# Designing a nanobody against a bacterial Rieske protein

The target is a bacterial Rieske (2Fe-2S) protein.

Target sequence: MFSHTGKLMAGARKFKVCSESELAEGSVRTLKIFARQIAVYKIGGAIHAMDGLCKHMNAPLATTGKIKGTKLICSWHGWEYDILTGECLNHSGIALRHYPVIIENGEIFVEFELNT

Starting nanobody, numbered sequentially along the chain: QVQLVESGGGSVQAGGSLRLSCAASGSSIINYLMGWYRQAPGKQRELVAAIYPSGNTVYADFVKGRFTISRDNAKNTVYLQMNSLKPEDTAVYYCKAILMNVRYGVPLEKYWGQGTQVTVSS

Backbone model:
Amino acid sequence: MFSHTGKLMAGARKFKVCSESELAEGSVRTLKIFARQIAVYKIGGAIHAMDGLCKHMNAPLATTGKIKGTKLICSWHGWEYDILTGECLNHSGIALRHYPVIIENGEIFVEFELNT
Amino acid sequence: QVQLVESGGGSVQAGGSLRLSCAASGSSIINYLMGWYRQAPGKQRELVAAIYPSGNTVYADFVKGRFTISRDNAKNTVYLQMNSLKPEDTAVYYCKAILMNVRYGVPLEKYWGQGTQVTVSS
């Protein structure tokens, strides 16, 4: 949502990802919002949305990342992330940001604040 | 607000078993994602197991079927049954509660317990 005065809107917008039925356990979808990529995963029956680019070299995690148990592992240089918090296990102080997930009428949305 | 208190830690020999408990107060945990983390000296905390409100579970690869996470919503308590313990399981174990807020873009509610020591000797 954008202000008609040319200013970016304060607050969050919903961006549709897909229907719940389209996202199988362990699978992933990419949502692109302007220059950002958000990876959306179904893990343990729950939907998670995290930064879609590895913090090391911007590898696209939806294609180069693999969920192994409790970790998301980037295949480029082996950076590992906690699937619940997004914290990098290799380098303290680095994390994938989580984004709010909204499910309405069987549809999955990610909430993203444009004015960051 | 949720307060979490872990118990059930202690010393055991390799191959032994322990059952950790995480008692919650302040709010019901029925809608929380509950997890057990561990931290060995000089290492970052790592997720051991999680149980979702749905009852679905996730385990770290190193668990290999040895641990079972469960919840008892009537007792507002989460458990970690640890069998076939190894010296490398030695760590402080922490309970964590996460409420995934699906609105407003605000930080997720996250609560940690104080930790309980598990020591496994060879």

All structures and outcomes here come from computation, and no affinity is measured.

## CDR2 and CDR1

Problem: The starting nanobody is the first baseline. What does Y52E+Y59G, in CDR2, do to it?

Solution: The pair is predicted to impair binding severely. The binder's Y52 normally rests against target A46 and H48 and hydrogen-bonds to H48, while Y59 only grazes target G69 and T70. The variant cannot be placed reliably on the target. Both changes remove an aromatic ring, and their effects cannot be separated.

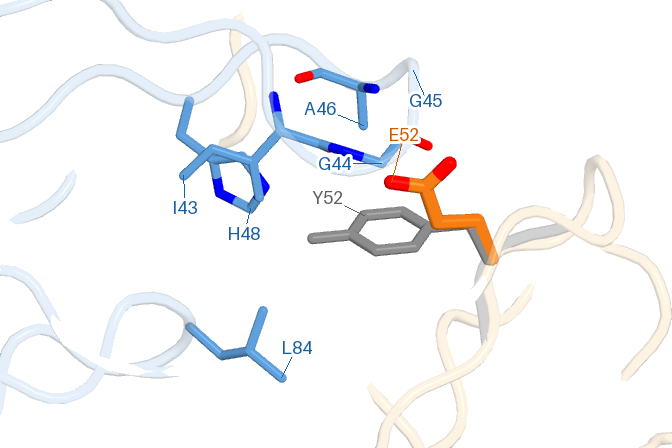
Y52E is overlaid on the earlier pose near target A46 and H48, with the old side chain gray, the new one orange and target residues blue. Here and below, any dashes link polar atoms that lie close in one sampled model; only those that persist from model to model count as bonds in the text.

Problem: How does the baseline respond to L33F+Y59E, spanning CDR1 and CDR2?

Solution: Predicted binding is greatly reduced, and no dependable pose emerges. L33 makes a hydrophobic contact with target L84, which a larger phenylalanine might crowd. However, the new charge at 59 could equally be responsible.

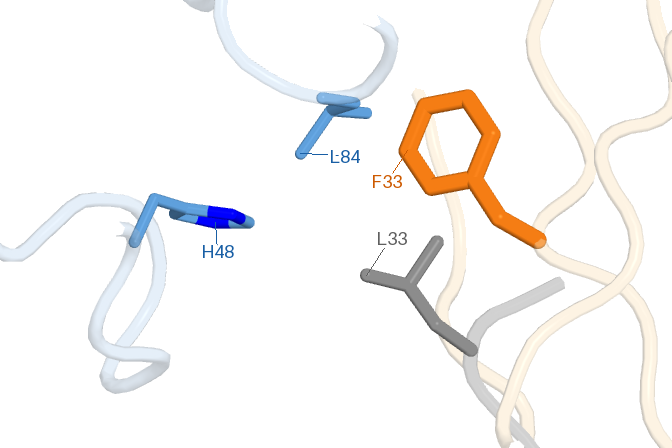
L33F is shown with target H48 and L84.

Problem: What follows from V58Y in CDR2?

Solution: This design is predicted to bind far more weakly. The compact valine sits against target T70, whereas the tyrosine variant has no trustworthy placement. The likely inference is that this spot lacks room for a large ring.

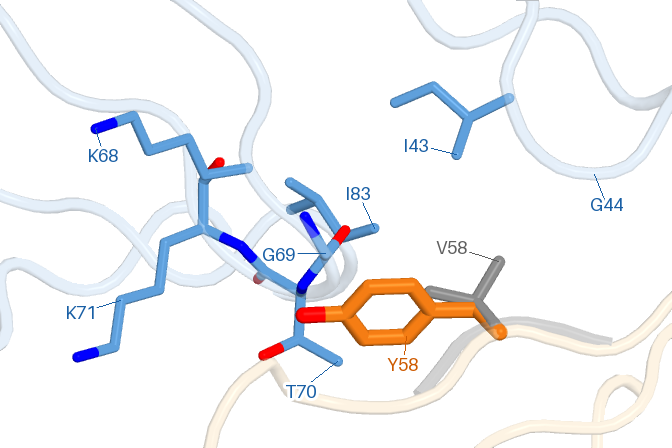
V58Y is overlaid on the earlier pose near target G69, T70 and I83.

Problem: What happens with Y52A alone?

Solution: It is predicted to bind much worse, with its pose left uncertain. Alanine can supply neither the ring that covers target A46 and H48 nor the hydrogen bond to H48. This single change suggests that the tyrosine is an anchor.

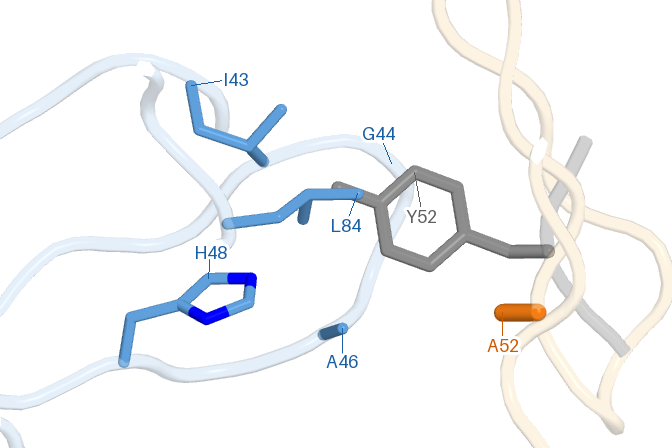
Y52A is shown with target A46, H48 and L84.

Problem: And Y52R?

Solution: Arginine is predicted to impair binding, though less drastically than alanine. It is long and can donate hydrogen bonds, but it is also flexible and charged, probably a poor match for the surface of target A46 and H48. Again the pose is unresolved.

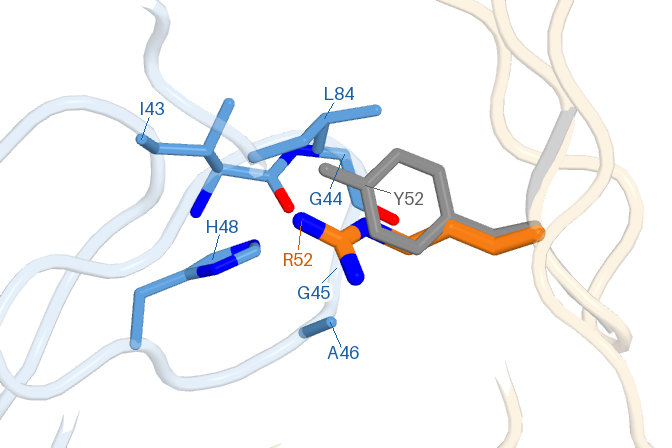
Y52R is overlaid on the earlier pose near target G44, A46 and H48.

## CDR3, alone and with other loops

Problem: How does V102S, in CDR3, compare with the baseline?

Solution: Predicted binding is essentially unchanged. Valine leans on target I102, while serine only brushes target V101, I102 and I103. That hydrophobic contact apparently contributes little, and the baseline keeps its valine.

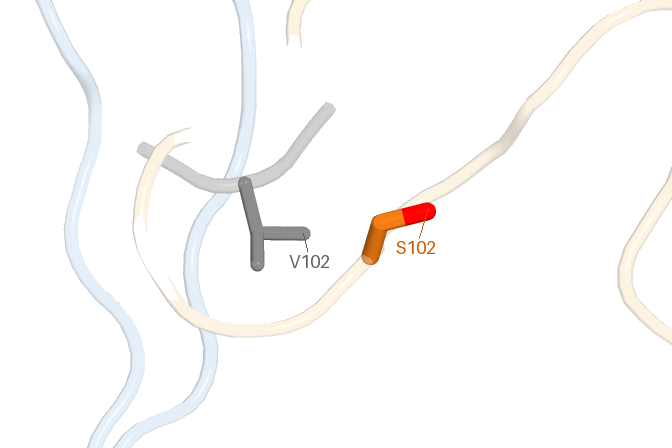
V102S is shown with the old binder overlaid on the new pose, and no target residue is near enough to draw.

Problem: What comes of I30T+G105N, in CDR1 and CDR3?

Solution: The design is about level by the score, so the baseline stays. Position 30 has no lasting target contact either way. G105 only skims target P100, but N105 hydrogen-bonds to target H48 and the I47 backbone.

The binder also shifts. Its Y52 bonds to the backbone of target I43, its V58 meets I43, and its K96 forms a salt bridge with target E87. Meanwhile, framework residues Y37, Q44 and L47 lose their packing against target D82, L89 and L84, respectively. The gains and losses seem to cancel.

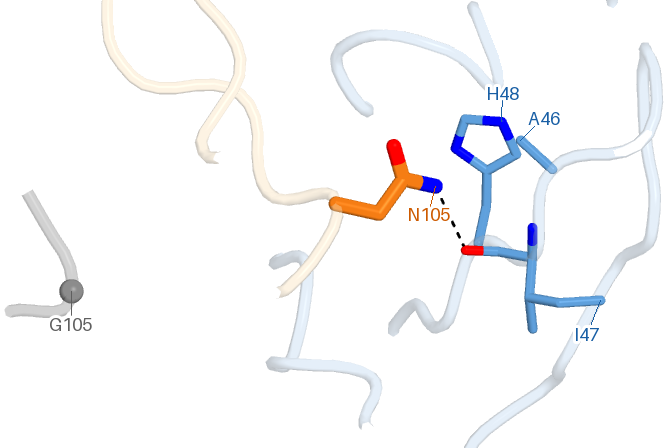
G105N is shown near target A46, I47 and H48, with the old binder overlaid on the new pose.

Problem: What about G105A alone?

Solution: It is predicted to bind far worse and cannot be positioned with confidence. Losing glycine's faint contact with target P100 does not explain this, particularly since the larger asparagine is accommodated. The loop's shape may be involved.

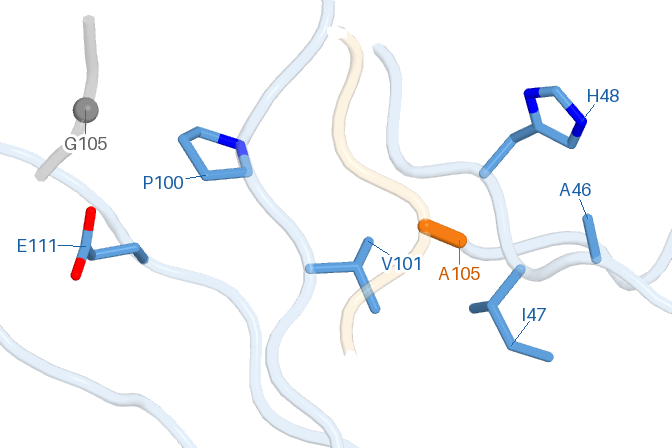
G105A is overlaid on the earlier pose near target H48, P100 and V101.

Problem: How does V58Y+G105V fare?

Solution: Predicted binding falls sharply, and the pose is unreliable. The changes replace the valine against target T70 and the glycine near target P100. Since V58Y is already damaging alone, this says little about valine at 105.

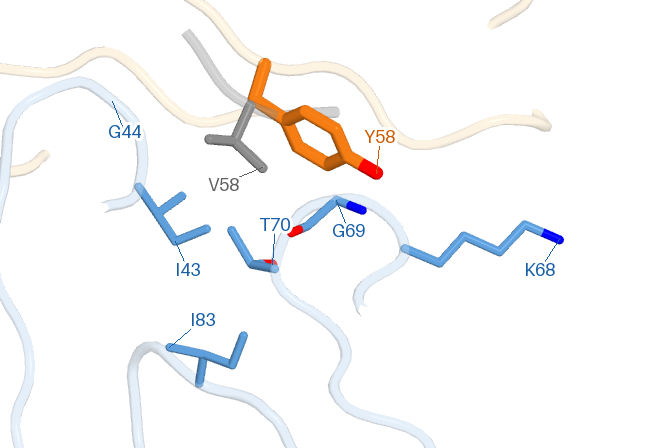
V58Y is shown with target G69, T70 and I83.

Problem: What is the effect of Y52H+G105S?

Solution: The design is far inferior by the score, with no settled pose. Histidine is aromatic but shorter than tyrosine, so it may not reproduce the bond to target H48. Serine could also disturb the loop near target P100.

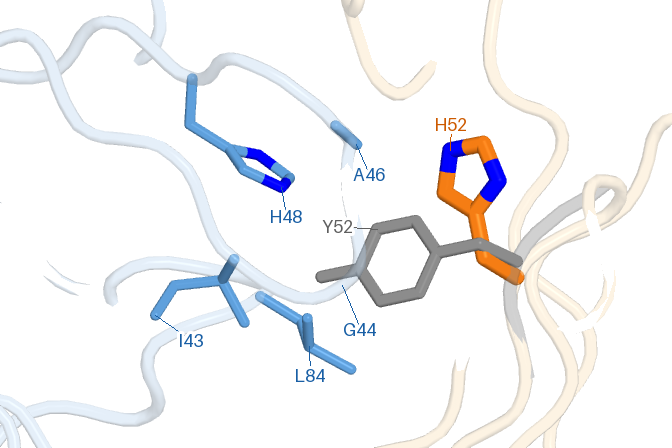
Y52H is shown with target A46, H48 and L84.

## CDR2 and the target's I43–H48 segment

Problem: Where does N56R, in CDR2, leave the design?

Solution: It is predicted to bind much more weakly. N56 lies against target G44 and hydrogen-bonds to its backbone, while the arginine variant yields no credible pose. A long side chain ending in a bulky, charged group may fit poorly at this glycine turn.

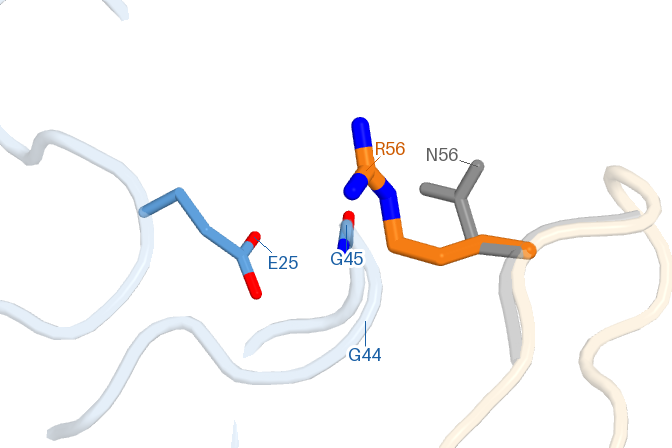
N56R is overlaid on the earlier pose near target E25, G44 and G45.

Problem: What does Y52S+K96R, in CDR2 and CDR3, bring?

Solution: Predicted binding is heavily reduced, and the placement is uncertain. Serine keeps a hydroxyl but probably cannot reach target H48 as tyrosine does. K96 has only a marginal contact with target T85, and the share owed to K96R is unknown.

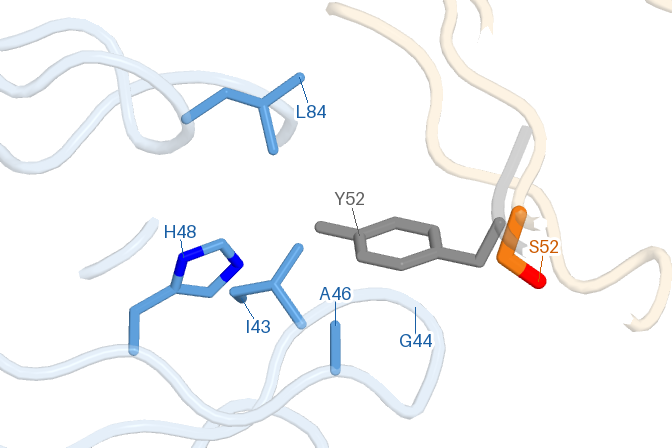
Y52S is shown with target A46, H48 and L84.

Problem: How does Y52L perform?

Solution: Leucine is predicted to impair binding greatly, leaving no reliable pose. It offers hydrophobic bulk but no flat ring or hydroxyl, which suggests that greasiness alone does not satisfy target A46 and H48.

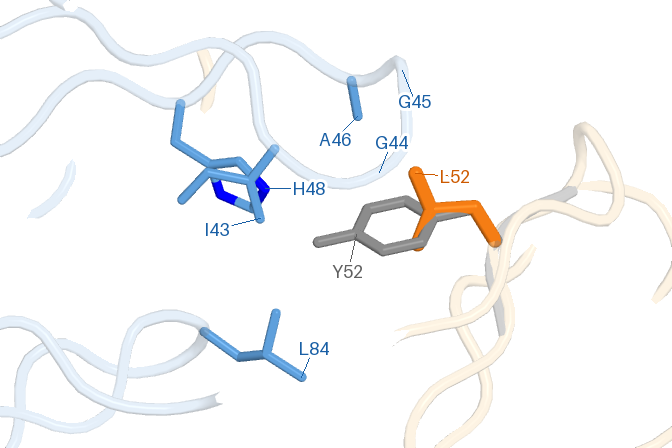
Y52L is overlaid on the earlier pose near target A46, H48 and L84.

Problem: What results from Y52K+Y59L?

Solution: The pair is predicted to bind far worse, and its position on the target is unclear. Lysine removes the ring against target H48, as arginine does, while leucine alters a light contact with target G69 and T70. Losing Y52 could suffice, so Y59L cannot be judged.

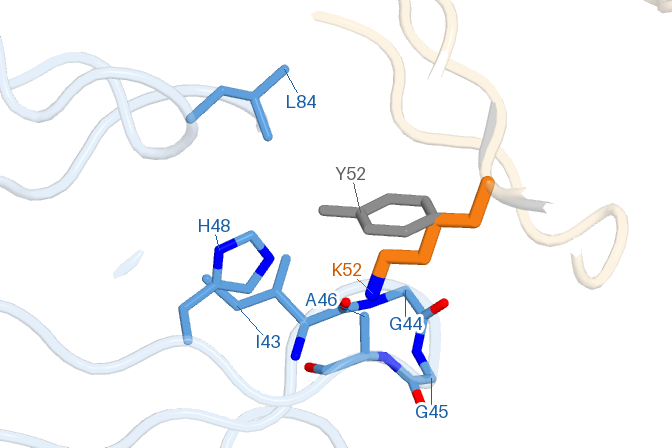
Y52K is overlaid on the earlier pose near target G44, A46 and H48.

Problem: And Y52Q+N56H?

Solution: This design is much inferior by the score and lacks a convincing pose. Both new residues can form hydrogen bonds, but probably not with the geometry that Y52 and N56 present to target H48 and G44. Either change, or both, may be at fault.

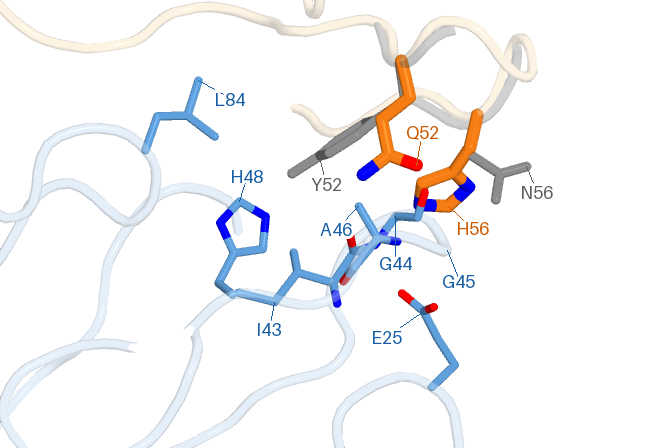
Y52Q and N56H are overlaid on the earlier pose near target G44, A46 and H48.

## CDR3 and CDR2 along the target's strands

Problem: What does G105P, in CDR3, do?

Solution: Proline is predicted to improve binding, and this design becomes the baseline. Where glycine skims target P100, proline nestles against target I102 and E111. The pose shifts, bringing the binder's M100 onto target H48 and its N101 onto target I103. The binder's V102 also gains a backbone-to-backbone hydrogen bond with target V101.

Proline restricts the backbone, so it may hold CDR3 in a useful shape that neither alanine nor asparagine enforces.

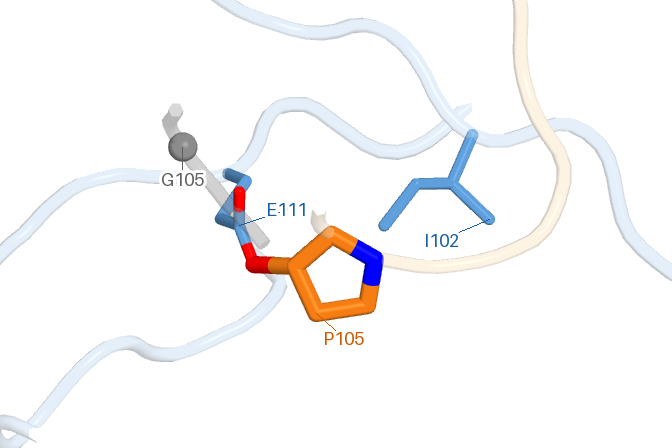
G105P is shown near target I102 and E111, with the old binder overlaid on the new pose.

Problem: With P105 in place, what follows from N56M+Y104R, in CDR2 and CDR3?

Solution: The design is predicted to bind more tightly and takes over as the baseline. M56 gives up asparagine's hydrogen bond but lies against both target I43 and G44. Its uncharged, pliable chain may suit this spot better than arginine, which was tried without P105. R104 grazes target I102, whereas Y104 has no persistent contact.

Elsewhere, the binder's M100 and N101 reach target A46, and its R103 forms a salt bridge with target E20. Its Q44 loses contact with target S92, and its V102 loses the backbone bond to target V101. Neither change can be credited alone.

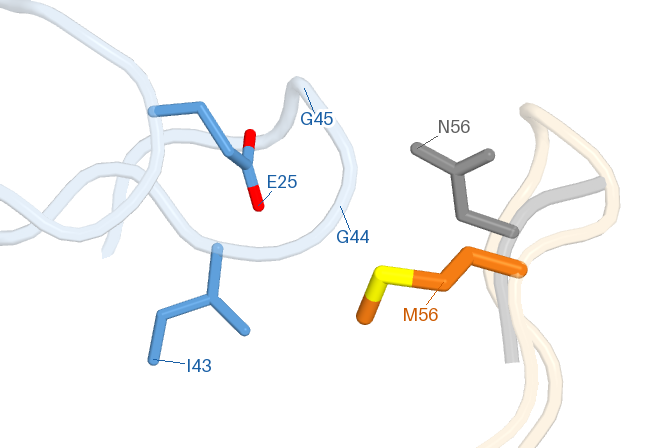
N56M is shown with target I43, G44 and G45.

Problem: How does P53V+L108M, in CDR2 and CDR3, compare with this baseline?

Solution: Predicted binding is improved, and both changes are kept. Neither residue at 53 holds a contact with the target, and M108 rests on target H98 and P100 just as L108 does. The binder's V58 gains a contact with target G69. These small differences do not clearly explain the result or show which change matters.

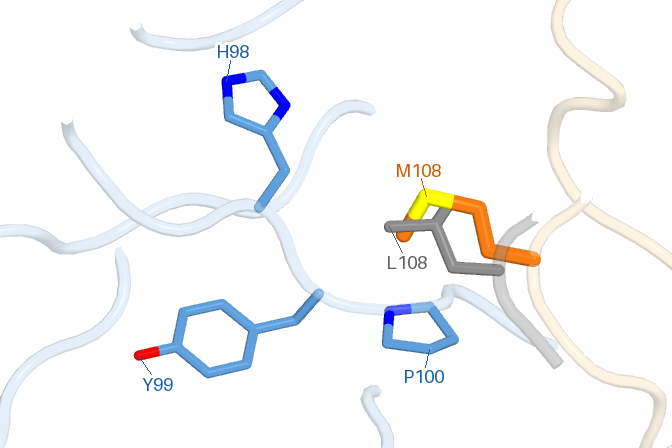
L108M is shown with target H98, Y99 and P100.

## What the target favors

The best design carries P53V+N56M+Y104R+G105P+L108M. It has a confidently modelled interface and is predicted to bind far better than the starting nanobody.

Final sequence: QVQLVESGGGSVQAGGSLRLSCAASGSSIINYLMGWYRQAPGKQRELVAAIYVSGMTVYADFVKGRFTISRDNAKNTVYLQMNSLKPEDTAVYYCKAILMNVRRPVPMEKYWGQGTQVTVSS

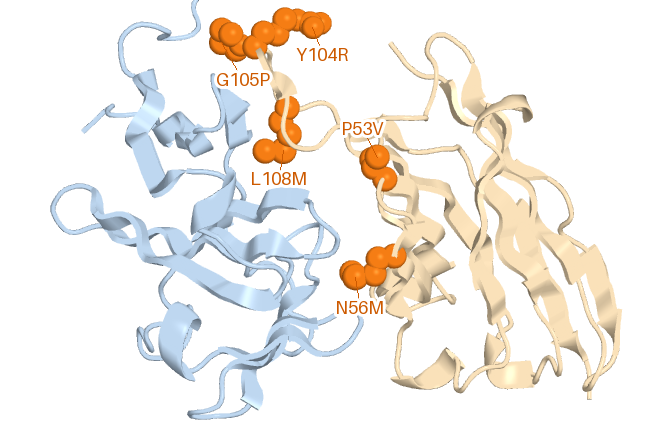
The final complex shows the target in pale blue and the binder in pale orange, with side chains that differ from the start as orange spheres.

Against target I43, G44, A46 and H48, the predictions favor tyrosine at binder position 52, with its broad ring and hydrogen bond to H48. Beside it, S54 bonds to the target's G44 backbone, a flexible, nonpolar M56 covers I43 and G44, and a compact V58 meets G69.

In CDR3, they favor proline at 105, perhaps mainly for loop shape, since its direct contacts are not prominent in the final model. The binder's M100 lies on target H48, its N101 bonds to the target's I47 backbone, and its M108 covers target H98 and P100. Its V102 pairs with target V101 and I103 through the backbone, and in the starting design that side chain appears to matter little.

Hydrophobic L33, L47 and I98 on the binder gather around target L84, while framework Y37 and Q44 hydrogen-bond to target D82 and the C88 backbone. None of these is changed in isolation, so their importance is inferred from the model.

The predictions argue against replacing Y52, since every design that does so loses ground. On the starting design, they also disfavor tyrosine at 58, arginine at 56 and alanine at 105.